Interviewer: The target is a bacterial DUF7660 domain-containing protein, possibly just one domain of it: MNKDHDSYHLDKAIDAISSHIELAIFIQKLRQNLIDDPNGWENINLADFLDALASWTEDMDGYYKNTDQVDRLAQPDWKTFAEMLMAARIYE

The starting binder is an antibody Fv: VH: EVQLQESGTELVKPGASVKISCKASGYSFSLSFSHWVKQRPEQGLEWIGYIDGSNGNTKYNEKFKVKATLTADQSSSTAYMQLNSLTSEDSAVYFCKRTMKYKIFISYWGQGTTLTVSS VL: DIELTQSPSSLSASLGGKVTITCKASQDIRNWLGWYQHKPGKGPRLLIHYSNKLGPGIPSRFRGSGSGRDYSFSISNLEGGDIATYYCLQVYSGDTFGGGTKLEIK

Modelled complex:
Amino acid sequence: MNKDHDSYHLDKAIDAISSHIELAIFIQKLRQNLIDDPNGWENINLADFLDALASWTEDMDGYYKNTDQVDRLAQPDWKTFAEMLMAARIYE
Amino acid sequence: EVQLQESGTELVKPGASVKISCKASGYSFSLSFSHWVKQRPEQGLEWIGYIDGSNGNTKYNEKFKVKATLTADQSSSTAYMQLNSLTSEDSAVYFCKRTMKYKIFISYWGQGTTLTVSS
Amino acid sequence: DIELTQSPSSLSASLGGKVTITCKASQDIRNWLGWYQHKPGKGPRLLIHYSNKLGPGIPSRFRGSGSGRDYSFSISNLEGGDIATYYCLQVYSGDTFGGGTKLEIK
Repeated sequence: MNKDHDSYHLDKAIDAISSHIELAIFIQKLRQNLIDDPNGWENINLADFLDALASWTEDMDGYYKNTDQVDRLAQPDWKTFAEMLMAARIYE
Repeated sequence: EVQLQESGTELVKPGASVKISCKASGYSFSLSFSHWVKQRPEQGLEWIGYIDGSNGNTKYNEKFKVKATLTADQSSSTAYMQLNSLTSEDSAVYFCKRTMKYKIFISYWGQGTTLTVSS
Repeated sequence: DIELTQSPSSLSASLGGKVTITCKASQDIRNWLGWYQHKPGKGPRLLIHYSNKLGPGIPSRFRGSGSGRDYSFSISNLEGGDIATYYCLQVYSGDTFGGGTKLEIK
């Protein structure tokens, strides 16, 4: 599989999220991505993933500040949750 | 393994424009930011800006906002920087740098493109 | 815009010695600061990220510390291969490099 192609579709799917239904669809795509391309993940087991998710959530103010998206920290949305899950794949 | 390949060294005349490229392999272009960095011998490193590989959004250092235009071609995993109205002050080595979304300190650097602007 | 004041601009030290470089930000950058090694003909190499974490494959003789506006970087047990220019970089709001520190080993 072309890793760039799969990542492109997953990343673009985040941009389309505006409801809890679309977030649920995204989460299923994320699960399938783990199955299809585990080498793209650093946090494969649940404990490591949850640890990474917590660490990202603590640190993510820097990311949203750097990308000129500070308003999303004050008013997180469904897309914010999807990005937190994406980060938890690889964050430490 | 992630590798960045920049276009070759350029010798250009004042007033011209140049477009330099940075092709990446080994990691998803859409899950990265592509940055450009200028180095002159006595000035150190200056960040020019980045382009988001997924959506083409850009952010510029204000100093370079008029001088540089960042674009990307996602299908070829290539980032571009165009420098306009060249002067001798633009003579430098230009690095591309790719950072991973959600781990922005993890960076991969190209070999540098030497630009010489001379009459 | 965030400014970084890196000190000193140059250092000379002996093999096996230790050097320390500092970087002061114009505002709180919440540890979003990295330290990079730059050698001629190569791109900068990540040494320290998030103020005090070792980069991938970096030996522990490289150390970073600090918080808020005040950050510090050291190299212990200096080797000839450490001859380079070193930069701090903040990534909290845009990117800003420090002015650099040229290290020579005598």

Where does it sit?

Designer: On a mostly helical surface. The heavy chain (HC) meets target D4 to D11 through CDR-H1, and target W56, Y63, M86 and I90 through CDR-H3. The light chain (LC) covers target D59 to N66. Numbering is sequential along each chain, and residues without HC or LC are the target's. All structures and outcomes here are computed by a model, not measured.

Interviewer: The first step combines HC G53F, M100H and I104V. HC M100 in CDR-H3 grazes target I90, while the other two have no steady contact. What happens?

Designer: Predicted affinity rises, and this becomes the current lead. HC H100 rests against I90, and CDR-H1 gains contacts with K3 and D4. HC F53 and V104 make no steady contact. Closer packing may help, but no single substitution can take the credit.

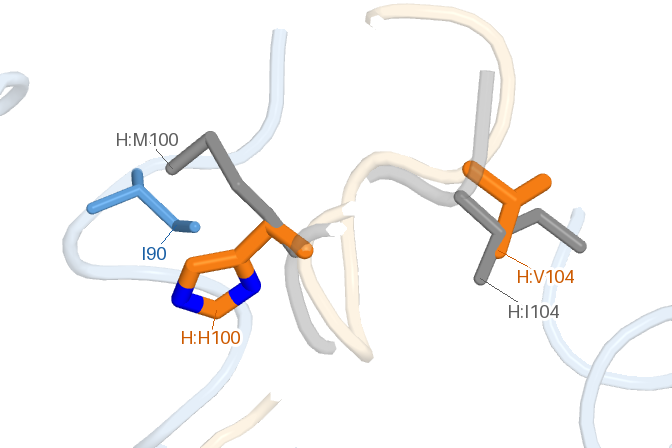
HC M100H and I104V with target I90, showing old side chains in gray, new ones in orange and target residues in blue. Each close-up shows one of several predicted models, with close polar atoms joined by dashes; only those that persist from model to model count as bonds in the text.

Interviewer: What about HC S54G and T99I with LC G55A? Only HC S54, in CDR-H2, touches the target, brushing Y8, D11 and K12.

Designer: That is computed to be strongly unfavorable. HC G54 still brushes Y8 and K12, and the other two stay out of contact. These small shifts don't explain so large a drop.

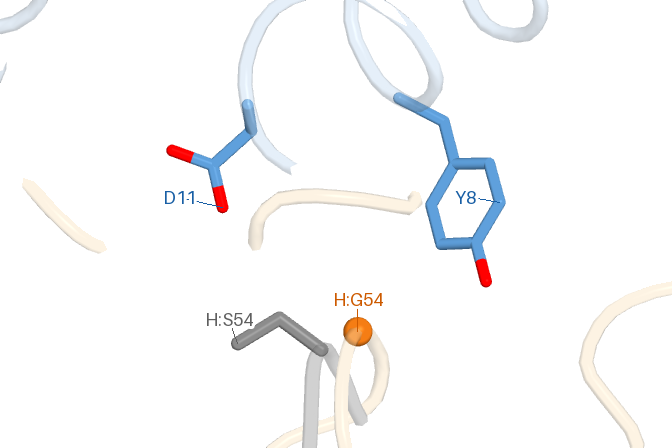
HC S54G beside target Y8 and D11.

Interviewer: Suppose HC T99I and LC G55A come with HC F33L instead. HC F33, in CDR-H1, lies against target T67.

Designer: Predicted affinity is again far lower. None of the new residues holds a steady contact. Losing the ring against T67 could matter, but so could the substitutions shared with the previous step.

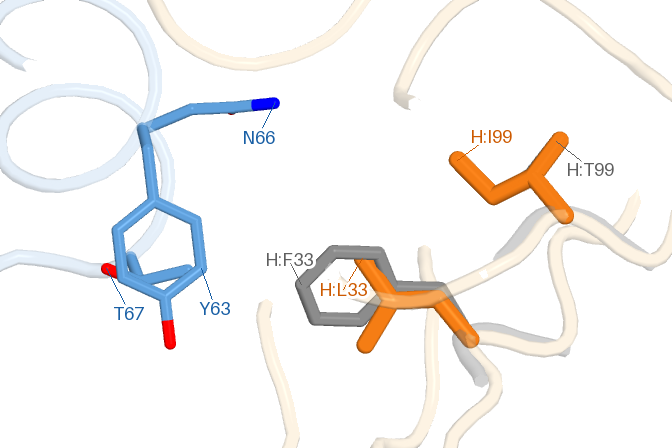
HC F33L and T99I near target Y63, N66 and T67.

Interviewer: Next are HC D52Y, HC H100R and LC G94P. HC D52 has no steady partner, HC H100 meets target I90, and the LC G94 backbone hydrogen-bonds to target N66.

Designer: Predicted affinity hardly moves, so the current lead stays. HC Y52 hydrogen-bonds to D11, and HC R100 keeps I90 while forming salt bridges with D6 and E42. Proline has no amide hydrogen, and the bond from LC position 94 to N66 disappears. Gains and losses may cancel.

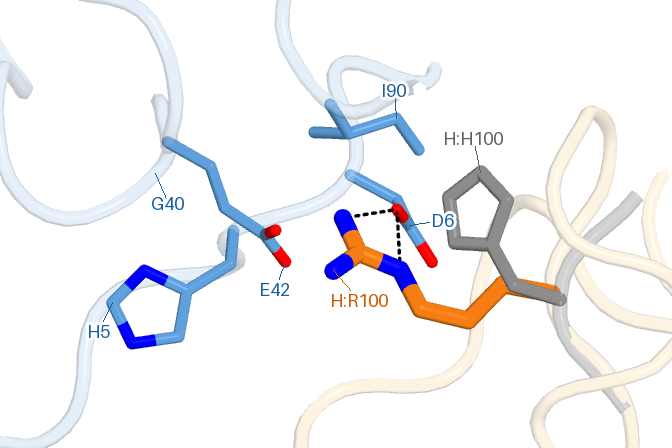
HC H100R among target D6, E42 and I90.

Interviewer: And HC G26D and F29L with LC S93T? The old residues respectively skim target K3, lean on D4 and lean on K65.

Designer: The combination underperforms in silico. LC T93 keeps K65, but HC D26 finds no partner, HC L29 only grazes D4, and HC Y27 leaves K3. A looser hold on the target's N-terminus is a plausible cause.

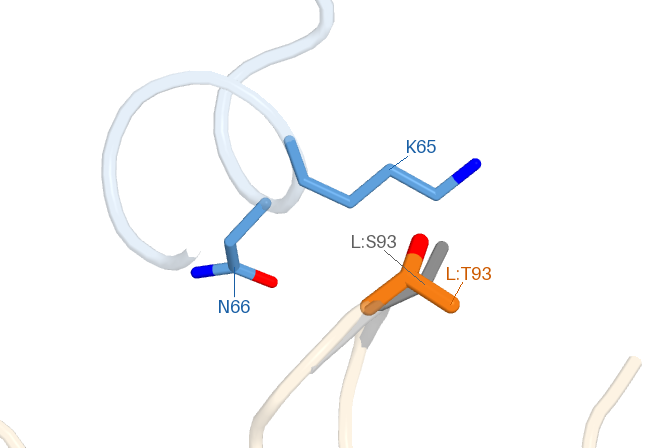
LC S93T beside target K65 and N66.

Interviewer: Now HC S54G and T99I come with LC V91S, in CDR-L3, where the valine only brushes target N66.

Designer: This outperforms in silico and becomes the current lead. The pose shifts, setting HC I99 against N66 and LC S91 against K65, while HC G54 skims Y8. The same HC pair fared badly alongside LC G55A, so the LC choice matters. Alanine there may hurt, the small serine may allow the new pose, or both.

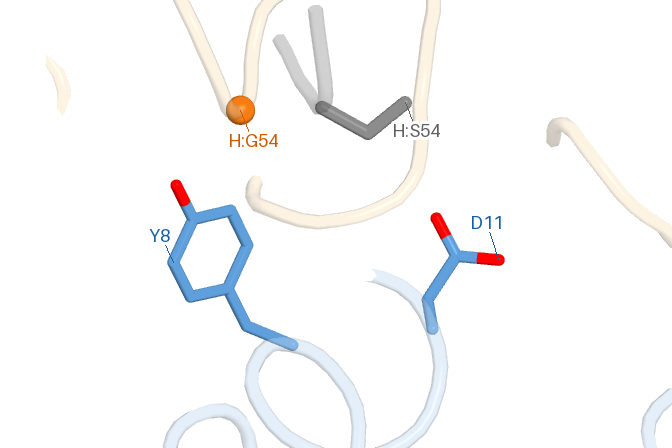
HC S54G near target Y8 and D11.

Interviewer: What of HC F29L with LC W32A and Y92G? LC W32, in CDR-L1, now covers target D61, K65, V70 and L73. HC F29 grazes D4, and LC Y92 grazes V70.

Designer: Predicted affinity falls steeply. Both LC positions lose contact, while HC L29 still grazes D4. The tryptophan is the likeliest loss, since alanine cannot replace a broad ring covering hydrophobic side chains and a lysine's stem.

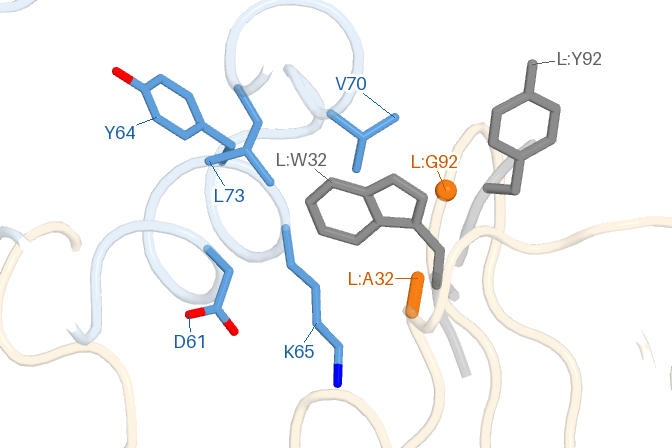
LC W32A and Y92G with target D61, K65, V70 and L73.

Interviewer: Then take HC S28A and G54V. The old residues lightly touch target D4 and Y8, respectively.

Designer: They are expected to hurt badly. HC A28 still brushes D4, while HC V54 presses against Y8 and K12 and the pose moves. A branched side chain may crowd a spot where glycine fits, so extra contact need not be a gain.

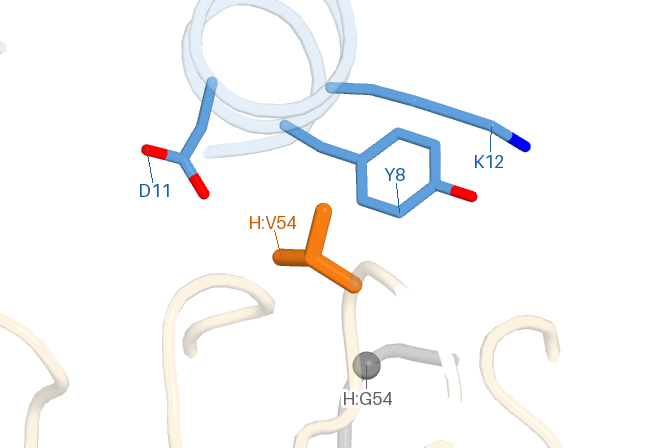
HC G54V with target Y8, D11 and K12.

Interviewer: How about HC L31N, H35L and F105R? HC L31 lies along target S7, Y8 and D11, HC H35 has no steady contact, and HC F105 covers D59 and G62.

Designer: Predicted affinity is much lower. HC N31 hydrogen-bonds to D4, S7 and D11, HC R105 forms a salt bridge with D59, and HC L35 skims N66. But the pose shifts, and HC S30 loses its bonds to D4. Polar groups must shed water to pair up, so they may not repay the lost hydrophobic packing.

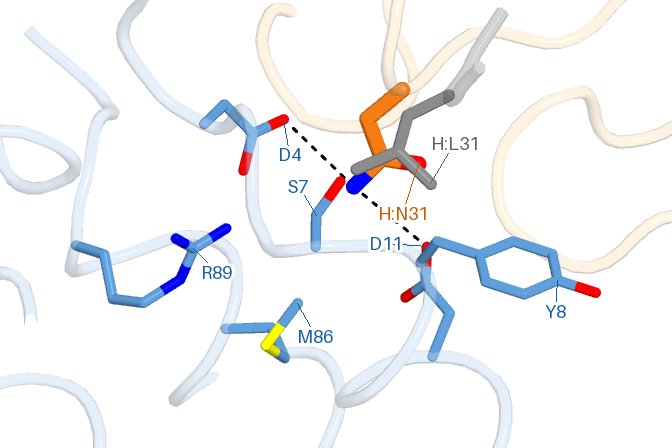
HC L31N near target D4, S7, Y8 and D11.

Interviewer: And HC L31E, replacing that same leucine, with LC S91V, replacing the serine against target K65?

Designer: The pair is computed to be very unfavorable. HC E31 touches D11 and forms a salt bridge with R89, but LC V91 only brushes N66, and HC I99 leaves N66 as the pose shifts. An acid beside D11 may be a poor fit, or valine may undo the earlier repositioning.

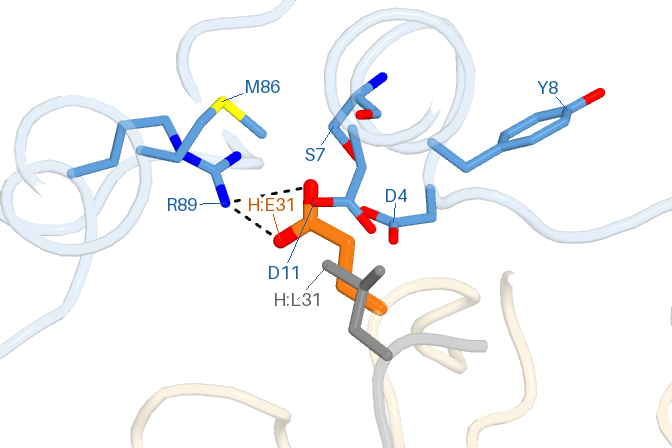
HC L31E with target S7, Y8, D11 and R89.

Interviewer: Consider HC S28R, S30A and V104T. HC S28 grazes target D4, and HC S30 hydrogen-bonds to it. HC V104 now nestles against W56, G62 and Y63, its backbone bonded to N66.

Designer: Predicted affinity falls sharply, with another pose shift. HC R28 meets K3 and D4, putting like charges together at K3. HC A30 keeps the backbone bond to D4 but loses the side-chain one, and HC T104 loses contact. Threonine has valine's shape, so its hydroxyl may be unwelcome against those aromatic residues, though all three substitutions could contribute.

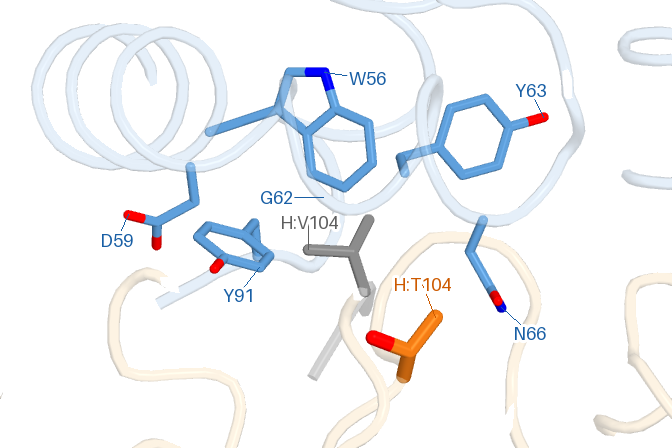
HC V104T with target W56, G62, Y63 and N66.

Interviewer: What about HC F33L with S107N? The phenylalanine still rests on target T67, and HC S107 has no steady contact.

Designer: Predicted affinity is higher, making this the current lead. HC L33 settles against N66, and HC H35 and Y50 hydrogen-bond to the backbones of N66 and T67, although HC S30 loses its bonds to D4. HC N107 makes no steady contact. Leucine may let this segment sit closer, but its earlier poor showing suggests any benefit depends on the pose and the accompanying substitutions.

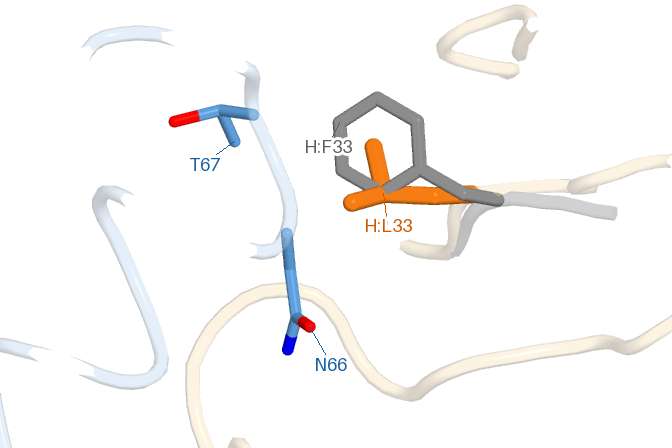
HC F33L beside target N66 and T67.

Interviewer: Next come HC V104I and F105H with LC S91H. HC V104 meets target G62, Y63 and N66, HC F105 meets D59, and LC S91 meets K65.

Designer: The result is about level in silico, and the current lead stays. HC I104 keeps G62 and Y63 and adds D59, but loses the N66 bond. HC H105 hydrogen-bonds to D59 and Y91, while LC H91 loses contact. It looks like an even trade, with position 104 still hydrophobic.

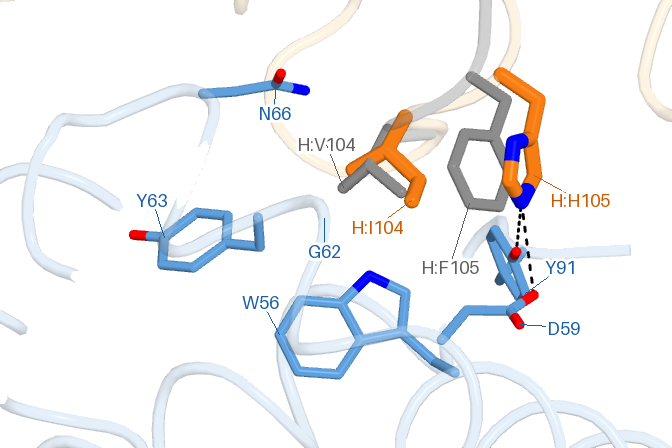
HC V104I and F105H near target D59, G62, Y63 and Y91.

Interviewer: And HC K103N with LC Y50T and D95H? HC K103 forms a salt bridge with target E42 and lies along I90 and Y91. LC Y50 covers D61 and L73, and LC D95 grazes K65.

Designer: That underperforms heavily in silico. HC N103 keeps I90 and Y91 and hydrogen-bonds to E92 and the I90 backbone, while LC H95 bonds to N66. However, the salt bridge goes, LC T50 loses contact and the pose shifts. The lost charge pair and ring probably outweigh the new bonds.

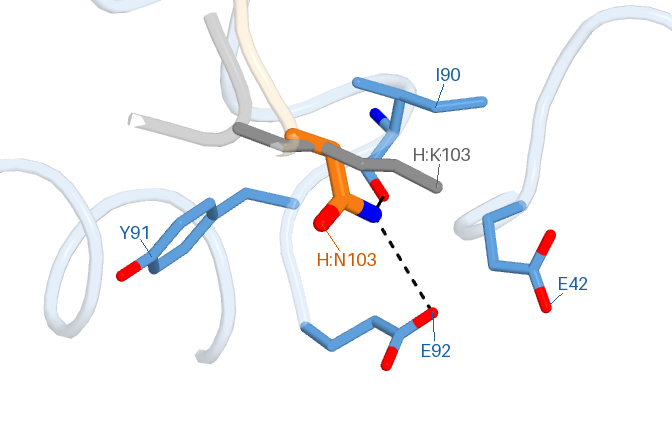
HC K103N among target E42, I90, Y91 and E92.

Interviewer: What happens with HC Y50N and LC Y50S? The HC tyrosine rests on target T67 and bonds to its backbone, and the LC one covers D61 and L73.

Designer: Predicted affinity is far lower. Neither replacement keeps a steady contact, and HC L33 leaves N66. Short polar side chains seem unable to span the gaps the rings fill, though the two effects cannot be separated.

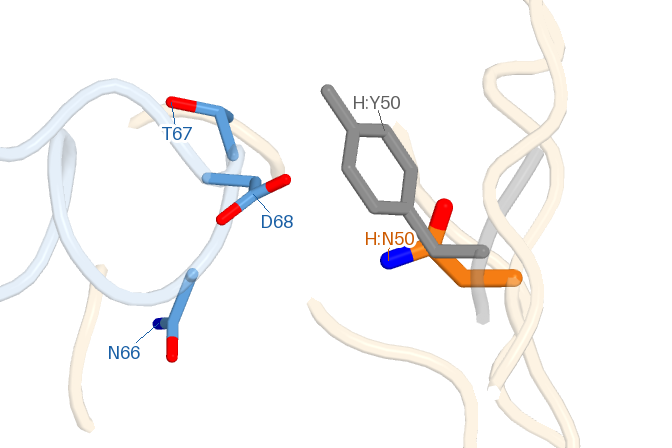
HC Y50N near target N66, T67 and D68.

Interviewer: Which design comes out best overall?

Designer: The one carrying HC F33L, G53F, S54G, T99I, M100H, I104V and S107N with LC V91S. Its modelled interface is confident, and its predicted affinity is far above the starting design's: VH: EVQLQESGTELVKPGASVKISCKASGYSFSLSLSHWVKQRPEQGLEWIGYIDFGNGNTKYNEKFKVKATLTADQSSSTAYMQLNSLTSEDSAVYFCKRIHKYKVFINYWGQGTTLTVSS VL: DIELTQSPSSLSASLGGKVTITCKASQDIRNWLGWYQHKPGKGPRLLIHYSNKLGPGIPSRFRGSGSGRDYSFSISNLEGGDIATYYCLQSYSGDTFGGGTKLEIK

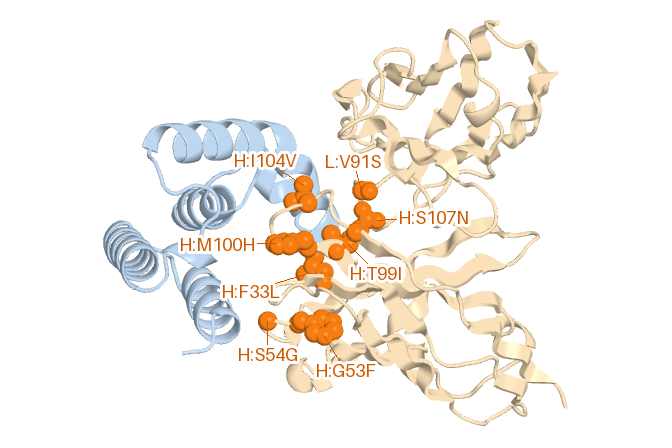
The final complex, with the target pale blue, the binder pale orange and side chains that differ from the start as orange spheres.

Interviewer: So what does this target want from a binder?

Designer: The predictions favor hydrophobic side chains at HC 31, along target S7, Y8 and D11, and at HC 104, against G62 and Y63, with HC Y102 beside Y63, M86 and A87. They favor aromatic rings at LC 32 and LC 50 over D61 and L73, and at HC 50 against T67. Around K65 and N66, the best pose uses HC L33, H35 and I99 with a small LC S91. Lysines meet the acids: HC K101 at D11, HC K103 at E42 and LC K53 at D61.

The predictions argue against shrinking those rings, putting valine at HC 54, or making HC 31 or 104 polar, and new hydrogen bonds or salt bridges are no guarantee of a gain. Since every step combines substitutions, these preferences remain inferences.